The target is the ribonuclease P protein component from Candidatus Yanofskybacteria.

Target sequence: MALPLKNRLKTERDFKNVFRKGKTVSSGLLFCKILQKELAASRFGFIVPARKFPLAVGRNKIKRILSEAVLAELPNIREGWDIIVGLQDKHKNREELIADLVKVLRKAGLIK

Starting nanobody, numbered sequentially along the chain: EVQLVESGGGLVQAGGSLRLSCVASGITVSGRVMAWYRQPPGNERDWVATITPDFILYADSVKGRFTVSRDNAKNTLYLQMNSLEPEDTATYYCWDFETDIWGQGTLVTVSS

Modelled complex:
Amino acid sequence: MALPLKNRLKTERDFKNVFRKGKTVSSGLLFCKILQKELAASRFGFIVPARKFPLAVGRNKIKRILSEAVLAELPNIREGWDIIVGLQDKHKNREELIADLVKVLRKAGLIK
Amino acid sequence: EVQLVESGGGLVQAGGSLRLSCVASGITVSGRVMAWYRQPPGNERDWVATITPDFILYADSVKGRFTVSRDNAKNTLYLQMNSLEPEDTATYYCWDFETDIWGQGTLVTVSS
Repeated sequence: MALPLKNRLKTERDFKNVFRKGKTVSSGLLFCKILQKELAASRFGFIVPARKFPLAVGRNKIKRILSEAVLAELPNIREGWDIIVGLQDKHKNREELIADLVKVLRKAGLIK
Repeated sequence: EVQLVESGGGLVQAGGSLRLSCVASGITVSGRVMAWYRQPPGNERDWVATITPDFILYADSVKGRFTVSRDNAKNTLYLQMNSLEPEDTATYYCWDFETDIWGQGTLVTVSS
């Protein structure tokens, strides 16, 4: 299952804005760059490093796991943010990735 | 200890070129999410470019003139700056997304 279109950080401009103005927060396996926006659904983009995942198909699998985890937590996530989520170059299983997603979002103040 | 050390800054005439280097230690640049930022005199730090395993993003003000690349053998991130303008005058910083570590910066001055 994929995030709804309204919750996807899609355009080059949107990524640029988050890199330009966003704040960095890290916890465990994950780090994120977050940018507060006005009265809008929160949007997520995902970046996976190539060191442990040299093939694009493997990186897309990790992005899909994180996207599904965000979708499951969406009712508990504050609106009004653009978020780029990045994976540290550390090997962890699926369950640890999901747990770390909740932790980094909570540390960032994004959990209701 | 992670360190990022920028070099290659200096005085250059408008229309000229410079290549900045960011030598990393404590991390391997290969496959990482890294960025260049710059701080013009008396102004806030501004985003220049981000390199990921899958894509490279450039600020509109530098697109077509600046190129990010990396040399994995030298563990170095590069910023090739062509067609320099006085507005490009700034201290340039290398940044690593996962560690949130910044270099000390290298000053670029573009004279008209």

Every structure and every verdict on binding here comes from computation, not from experiment.

Trial 1 makes the substitution F97Q in CDR3 of the binder, where the phenylalanine lies against the target's strand residues F31, C32, K33 and G86. The predicted effect is strongly negative. The variant cannot be placed on the target with confidence, so there are no new contacts to read. A reasonable inference is that this patch favors a broad nonpolar ring, which a flexible, polar glutamine cannot imitate.

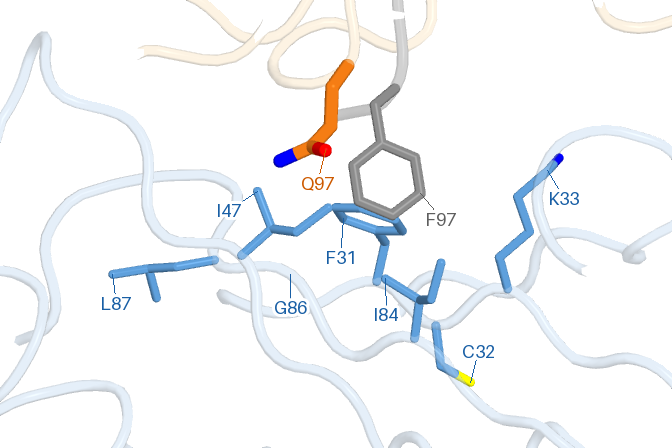
F97Q is shown with the old side chain in gray, the new one in orange, and target residues including F31, C32, K33 and G86 in blue. Throughout, dashed lines are the polar contacts of just the one model drawn; only those that persist from model to model count as bonds in the text.

Trial 2 tries G31M in CDR1. The binder's glycine forms a backbone-to-backbone hydrogen bond with A50, in a loop of the target. The predicted effect is negative by a wide margin, and the starting design remains the running best. No reliable model of the complex emerges. Glycine allows close approach and unusual backbone angles, and a long side chain may interfere with either.

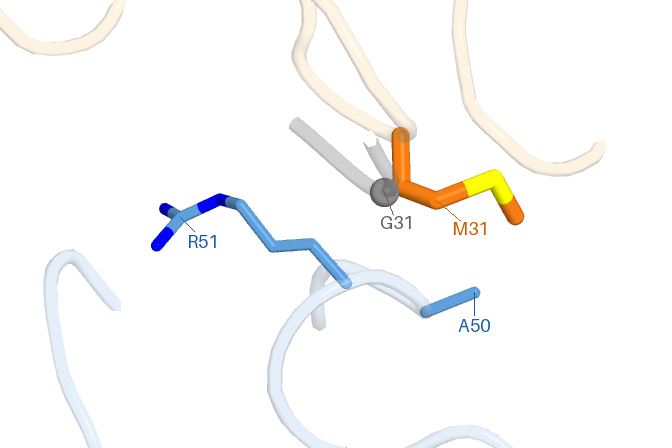
G31M is shown beside target residues A50 and R51.

Trial 3 introduces Y58I in CDR2, at a residue whose backbone hydrogen-bonds to the target's K16. Here the predicted effect is positive, and Y58I is carried forward in the running best. Isoleucine keeps the hydrogen bond, which does not need the tyrosine ring, while the binder's V33 and W95 both gain contact with the target's F19. The benefit may therefore be indirect, arising from a small change in how the nanobody settles around that aromatic side chain.

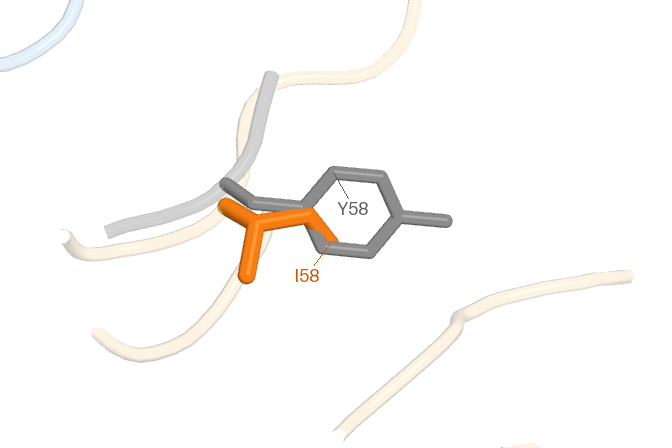
Y58I is shown with no target residue near enough to be drawn.

Trial 4 tests W95Y in CDR3, where the tryptophan now rests on the target's F19 and K33. The substitution has a large negative predicted effect. Tyrosine only grazes target T24. Binder F97 gains target F19 but gives up C32 and I84, and binder V33 loses F19. A new salt bridge between binder E98 and target R51 does not make up the difference. The larger indole probably fills a space that keeps its neighbors in position.

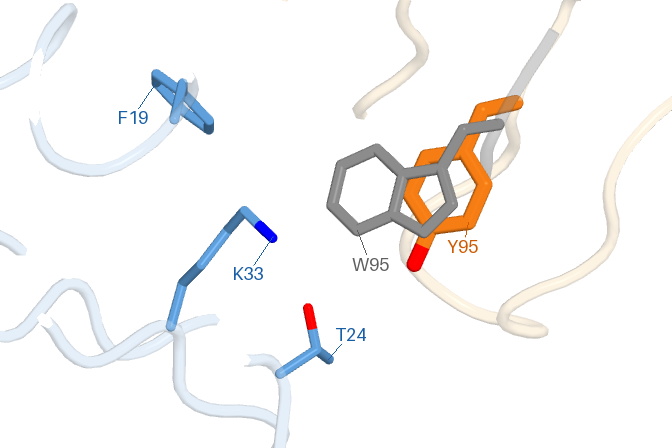
W95Y appears with target residues F19, T24 and K33.

Trial 5 makes the substitution P53L in CDR2, replacing a proline that sits against the target's loop residues P49 and A50. The predicted effect is sharply negative. Leucine retains only A50, and the hydrogen bond from binder G31 to that residue disappears. Binder T52 also loses target I47, and binder F97 loses target C32. Proline's compact, rigid ring likely shapes a close fit that a bulkier residue disturbs well beyond its own position.

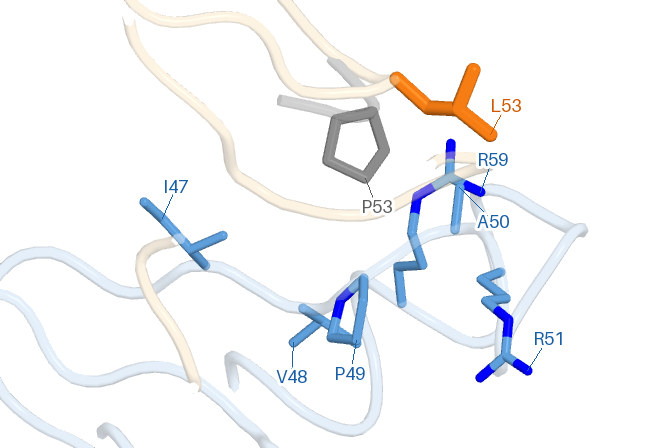
P53L is shown among target residues I47, V48, P49, A50, R51 and R59.

Trial 6 turns to S30G in CDR1, where the serine makes only glancing contact with the target's R51. The predicted effect is essentially neutral, and the running best keeps its serine. Glycine has the same marginal contact, which suggests that the serine hydroxyl contributes little to the interface.

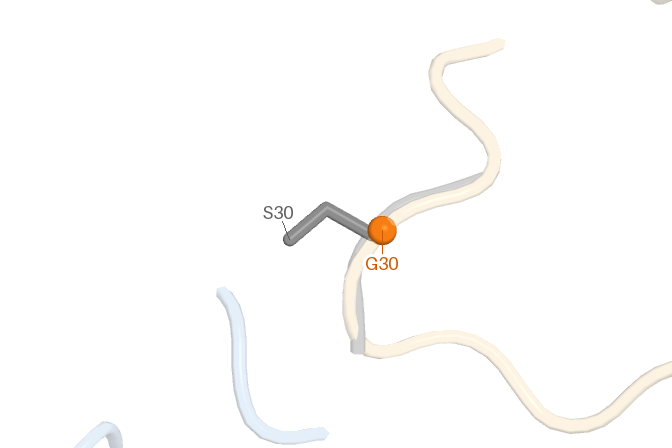
S30G is shown without target residues, as none lies close enough.

Trial 7 places G31L at the neighboring binder position, whose glycine backbone bonds to that of target A50. A strongly negative predicted effect follows. Leucine lies against the target's A50 and R51, but the backbone hydrogen bond is gone, and binder W95 loses target F19. Taken with G31M, this suggests that a bulky side chain here prevents the backbones from pairing, and that added surface contact is a poor exchange.

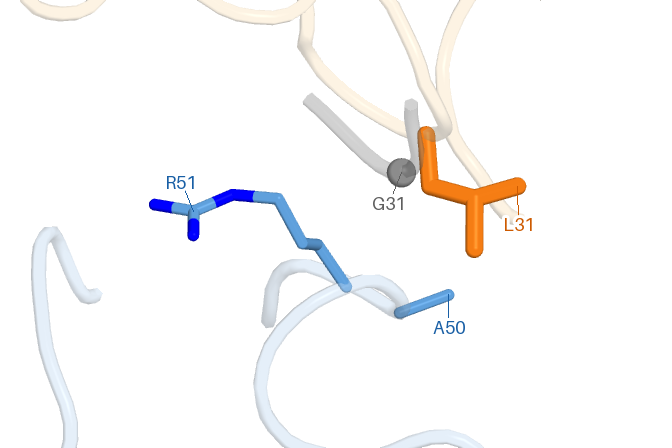
G31L appears next to target residues A50 and R51.

Trial 8 tries F55R in CDR2. In the running best, this phenylalanine contacts F15 on a target helix. The predicted effect is negative. Arginine scarcely reaches F15, and the nearby binder residue L57 loses its own contact with that ring. A charged side chain that prefers to stay hydrated is probably a poor partner for this nonpolar surface.

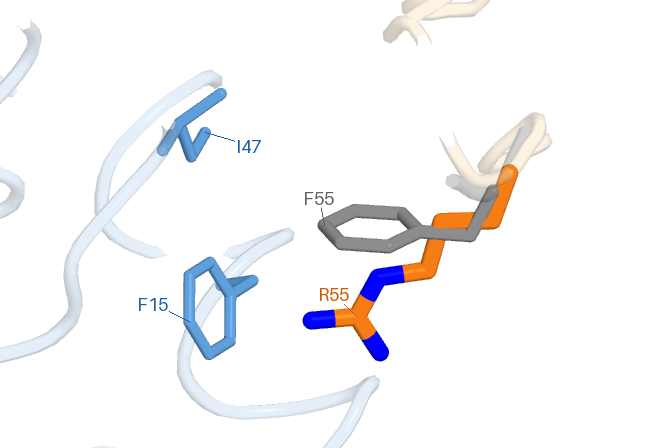
F55R is shown with target residues F15 and I47.

Trial 9 introduces D100A in CDR3, where the aspartate leans on the target's strand residue T24. The predicted effect is large and negative. Alanine only brushes T24, while binder W95 loses target F19 and binder F97 loses target C32. Although the aspartate forms no salt bridge with the target, it may help hold CDR3 in the shape that presents those aromatic residues.

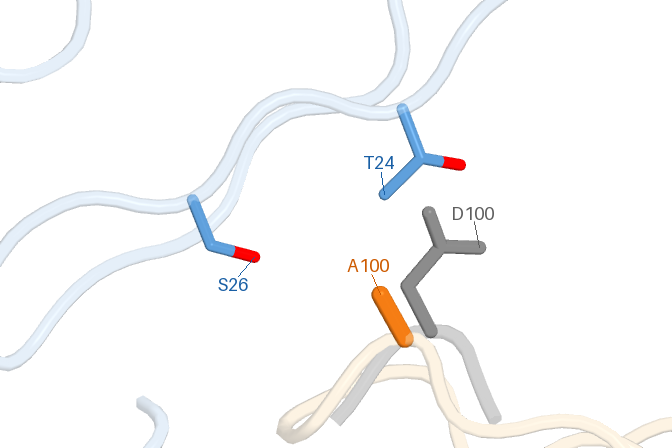
D100A is drawn alongside target residues T24 and S26.

Trial 10 tests F97Y, adding a hydroxyl to the CDR3 ring that, in the running best, touches the target's T24, F31, C32, K33 and I84. The predicted effect proves strongly negative. Tyrosine hydrogen-bonds to the target backbone at F31, I84 and G86, but its packing is confined to F31 and G86. Binder T52 loses target I47, and binder W95 loses target F19. Accommodating the hydroxyl seems to displace the ring, so new hydrogen bonds need not mean a better interface.

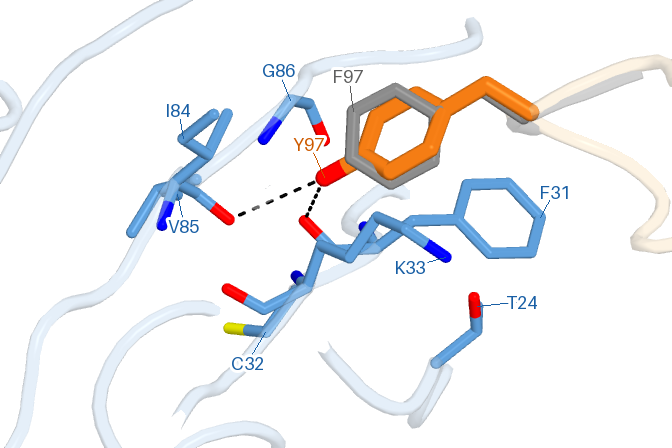
F97Y is shown among target residues including T24, F31, C32, K33, I84 and G86.

Trial 11 makes F97L, at the same binder phenylalanine lying across the target's strands. This too has a heavily negative predicted effect, and the modelling yields no trustworthy arrangement of the complex. Hydrophobic character alone is apparently insufficient. Together, the glutamine, tyrosine and leucine variants point to a site that favors a flat aromatic ring without a polar tip.

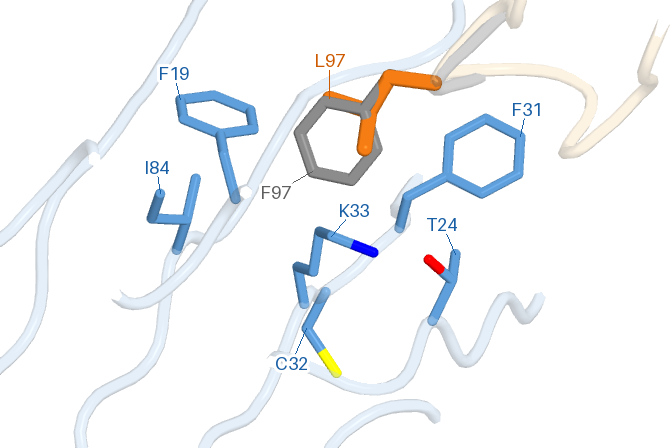
F97L appears with target residues F19, T24, F31, C32, K33 and I84.

Trial 12 moves to CDR2 with T50I, where the threonine touches the target's F19. The predicted effect is negative, and markedly so. The variant's position on the target is too uncertain for contacts to explain the result. Isoleucine is larger and lacks the hydroxyl, so crowding near F19 and the loss of a polar interaction within the binder are both possibilities.

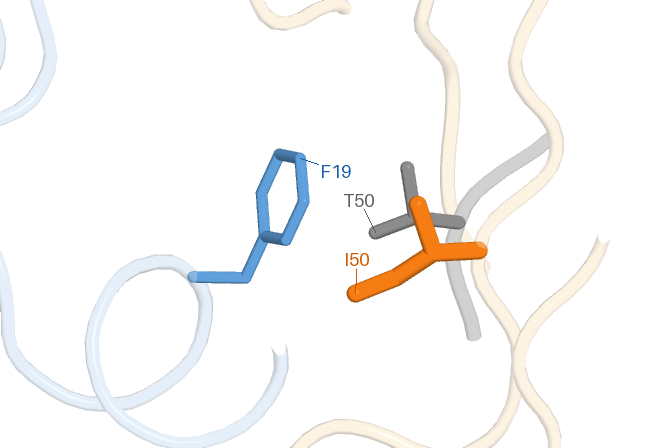
T50I is shown beside target residue F19.

Trial 13 tries T28N in CDR1, at a threonine that rests against the target's loop residue R51. The substitution has a positive predicted effect and joins Y58I in the running best. Asparagine also rests against R51, and no contact is gained or lost elsewhere, so the contacts do not explain the improvement. Its polar amide may suit the surroundings of an arginine, but that is conjecture.

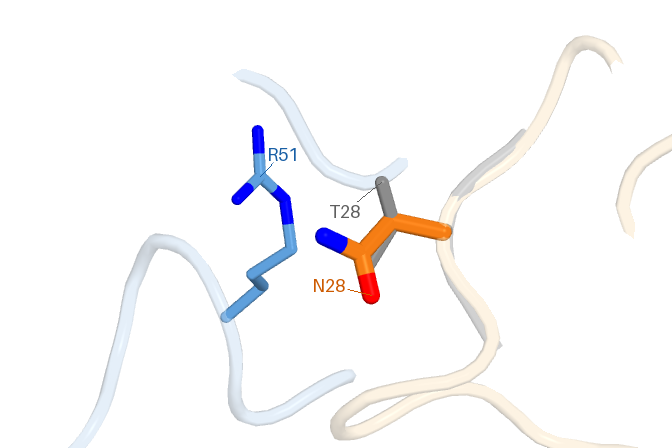
T28N is drawn next to target residue R51.

Trial 14 introduces D54H in CDR2. The binder's aspartate forms salt bridges with R59 and K63 on a target helix. The predicted effect is steeply negative. Histidine lies against target R59 and hydrogen-bonds to it, but the salt bridges are lost. This positively charged patch likely needs a negative partner, a role that a mostly neutral imidazole cannot fill.

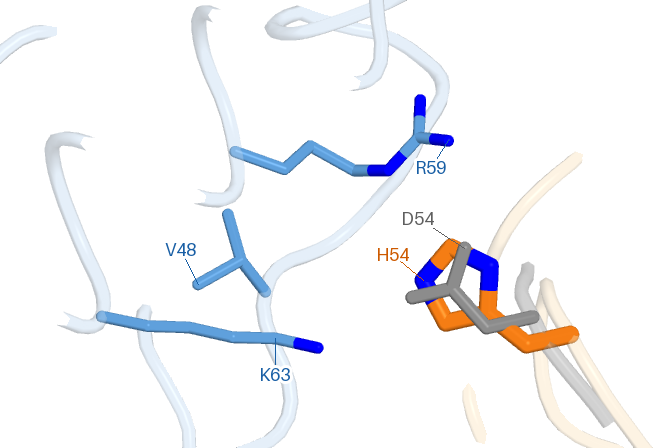
D54H is shown with target residues V48, R59 and K63.

Trial 15 tests F55Y in CDR2, where the phenylalanine of the running best contacts the target's F15 and I47. The result is a large negative predicted effect. Tyrosine merely skims these residues, and binder L57 loses target F15. Binder D54 loses its salt bridge to target K63, binder N28 leaves target R51, and binder E98 comes near the like charge of target D89. As with arginine at this position, a polar group appears to fit badly against a nonpolar patch, and here the disturbance spreads across the interface.

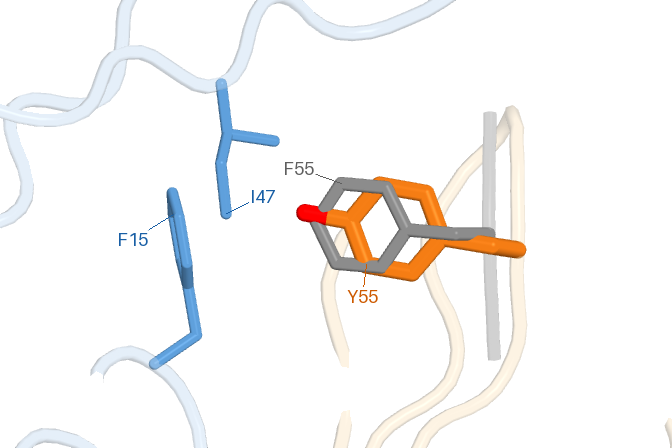
F55Y appears beside target residues F15 and I47.

Trial 16 makes the substitution E98D in CDR3. The glutamate lies along the target's F31 and Q88 and hydrogen-bonds to the backbone of target D89. The predicted effect is strongly negative. Aspartate keeps the contacts with F31 and Q88 but not the hydrogen bond, and binder N28 loses target R51. Since the charge is unchanged, the likely cause is reach, because aspartate is shorter by a methylene group.

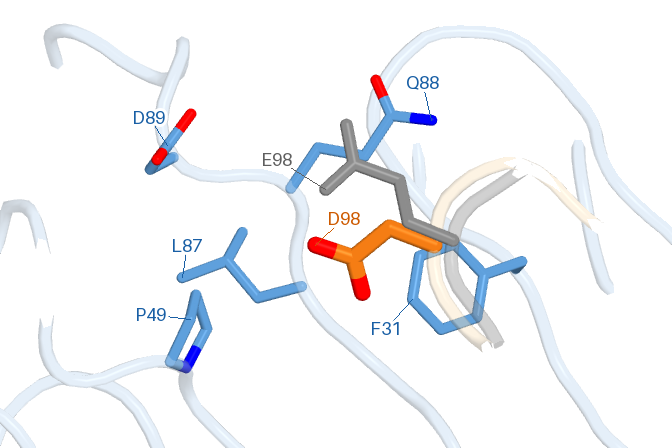
E98D is shown among target residues F31, P49, L87, Q88 and D89.

The overall best design carries Y58I and T28N. Relative to the start, their combined predicted effect is strongly positive, although the modelled interface is only moderately confident.

Final sequence: EVQLVESGGGLVQAGGSLRLSCVASGINVSGRVMAWYRQPPGNERDWVATITPDFILIADSVKGRFTVSRDNAKNTLYLQMNSLEPEDTATYYCWDFETDIWGQGTLVTVSS

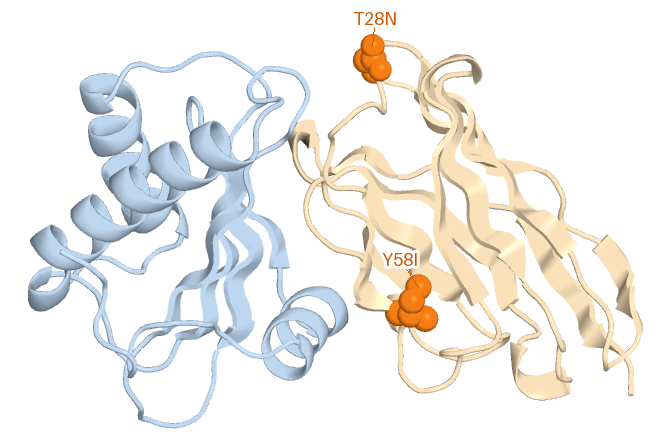
The whole final complex is shown with the target in pale blue, the binder in pale orange, and the side chains introduced by T28N and Y58I as orange spheres.

For this target, the predictions favor a binder with closely fitted aromatic side chains. Binder F97 covers the target's strands around F31, C32, K33 and I84, binder W95 spans target F19 and K33, and binder F55 meets target F15 and I47. The binder's V33, W47, T50 and L57 also gather around target F19, though of these only T50 is tested. Along the target's loop at P49 and A50, the favored binder residues are glycine at 31, for backbone pairing, and a compact proline at 53.

The predictions also favor acidic residues in specific places on the binder: D54 opposite the target's R59 and K63, a glutamate at 98 long enough to reach the backbone of target D89, and D100 beside target T24. In the model, the binder's framework adds salt bridges from D46, D60 and K63 to the target's R20, K16 and E12 respectively, but no trial probes them.

The predicted gains come from isoleucine at binder position 58 and asparagine at 28, where the side chain changes while its position's existing contact survives. The predictions disfavor polar or charged groups on the rings' sites at 55 and 97, extra bulk at 31, 50 and 53, smaller side chains at 95, 97, 98 and 100, and loss of the negative charge at 54. At this interface, even substitutions usually called conservative, such as phenylalanine to tyrosine or glutamate to aspartate, can carry a large predicted cost.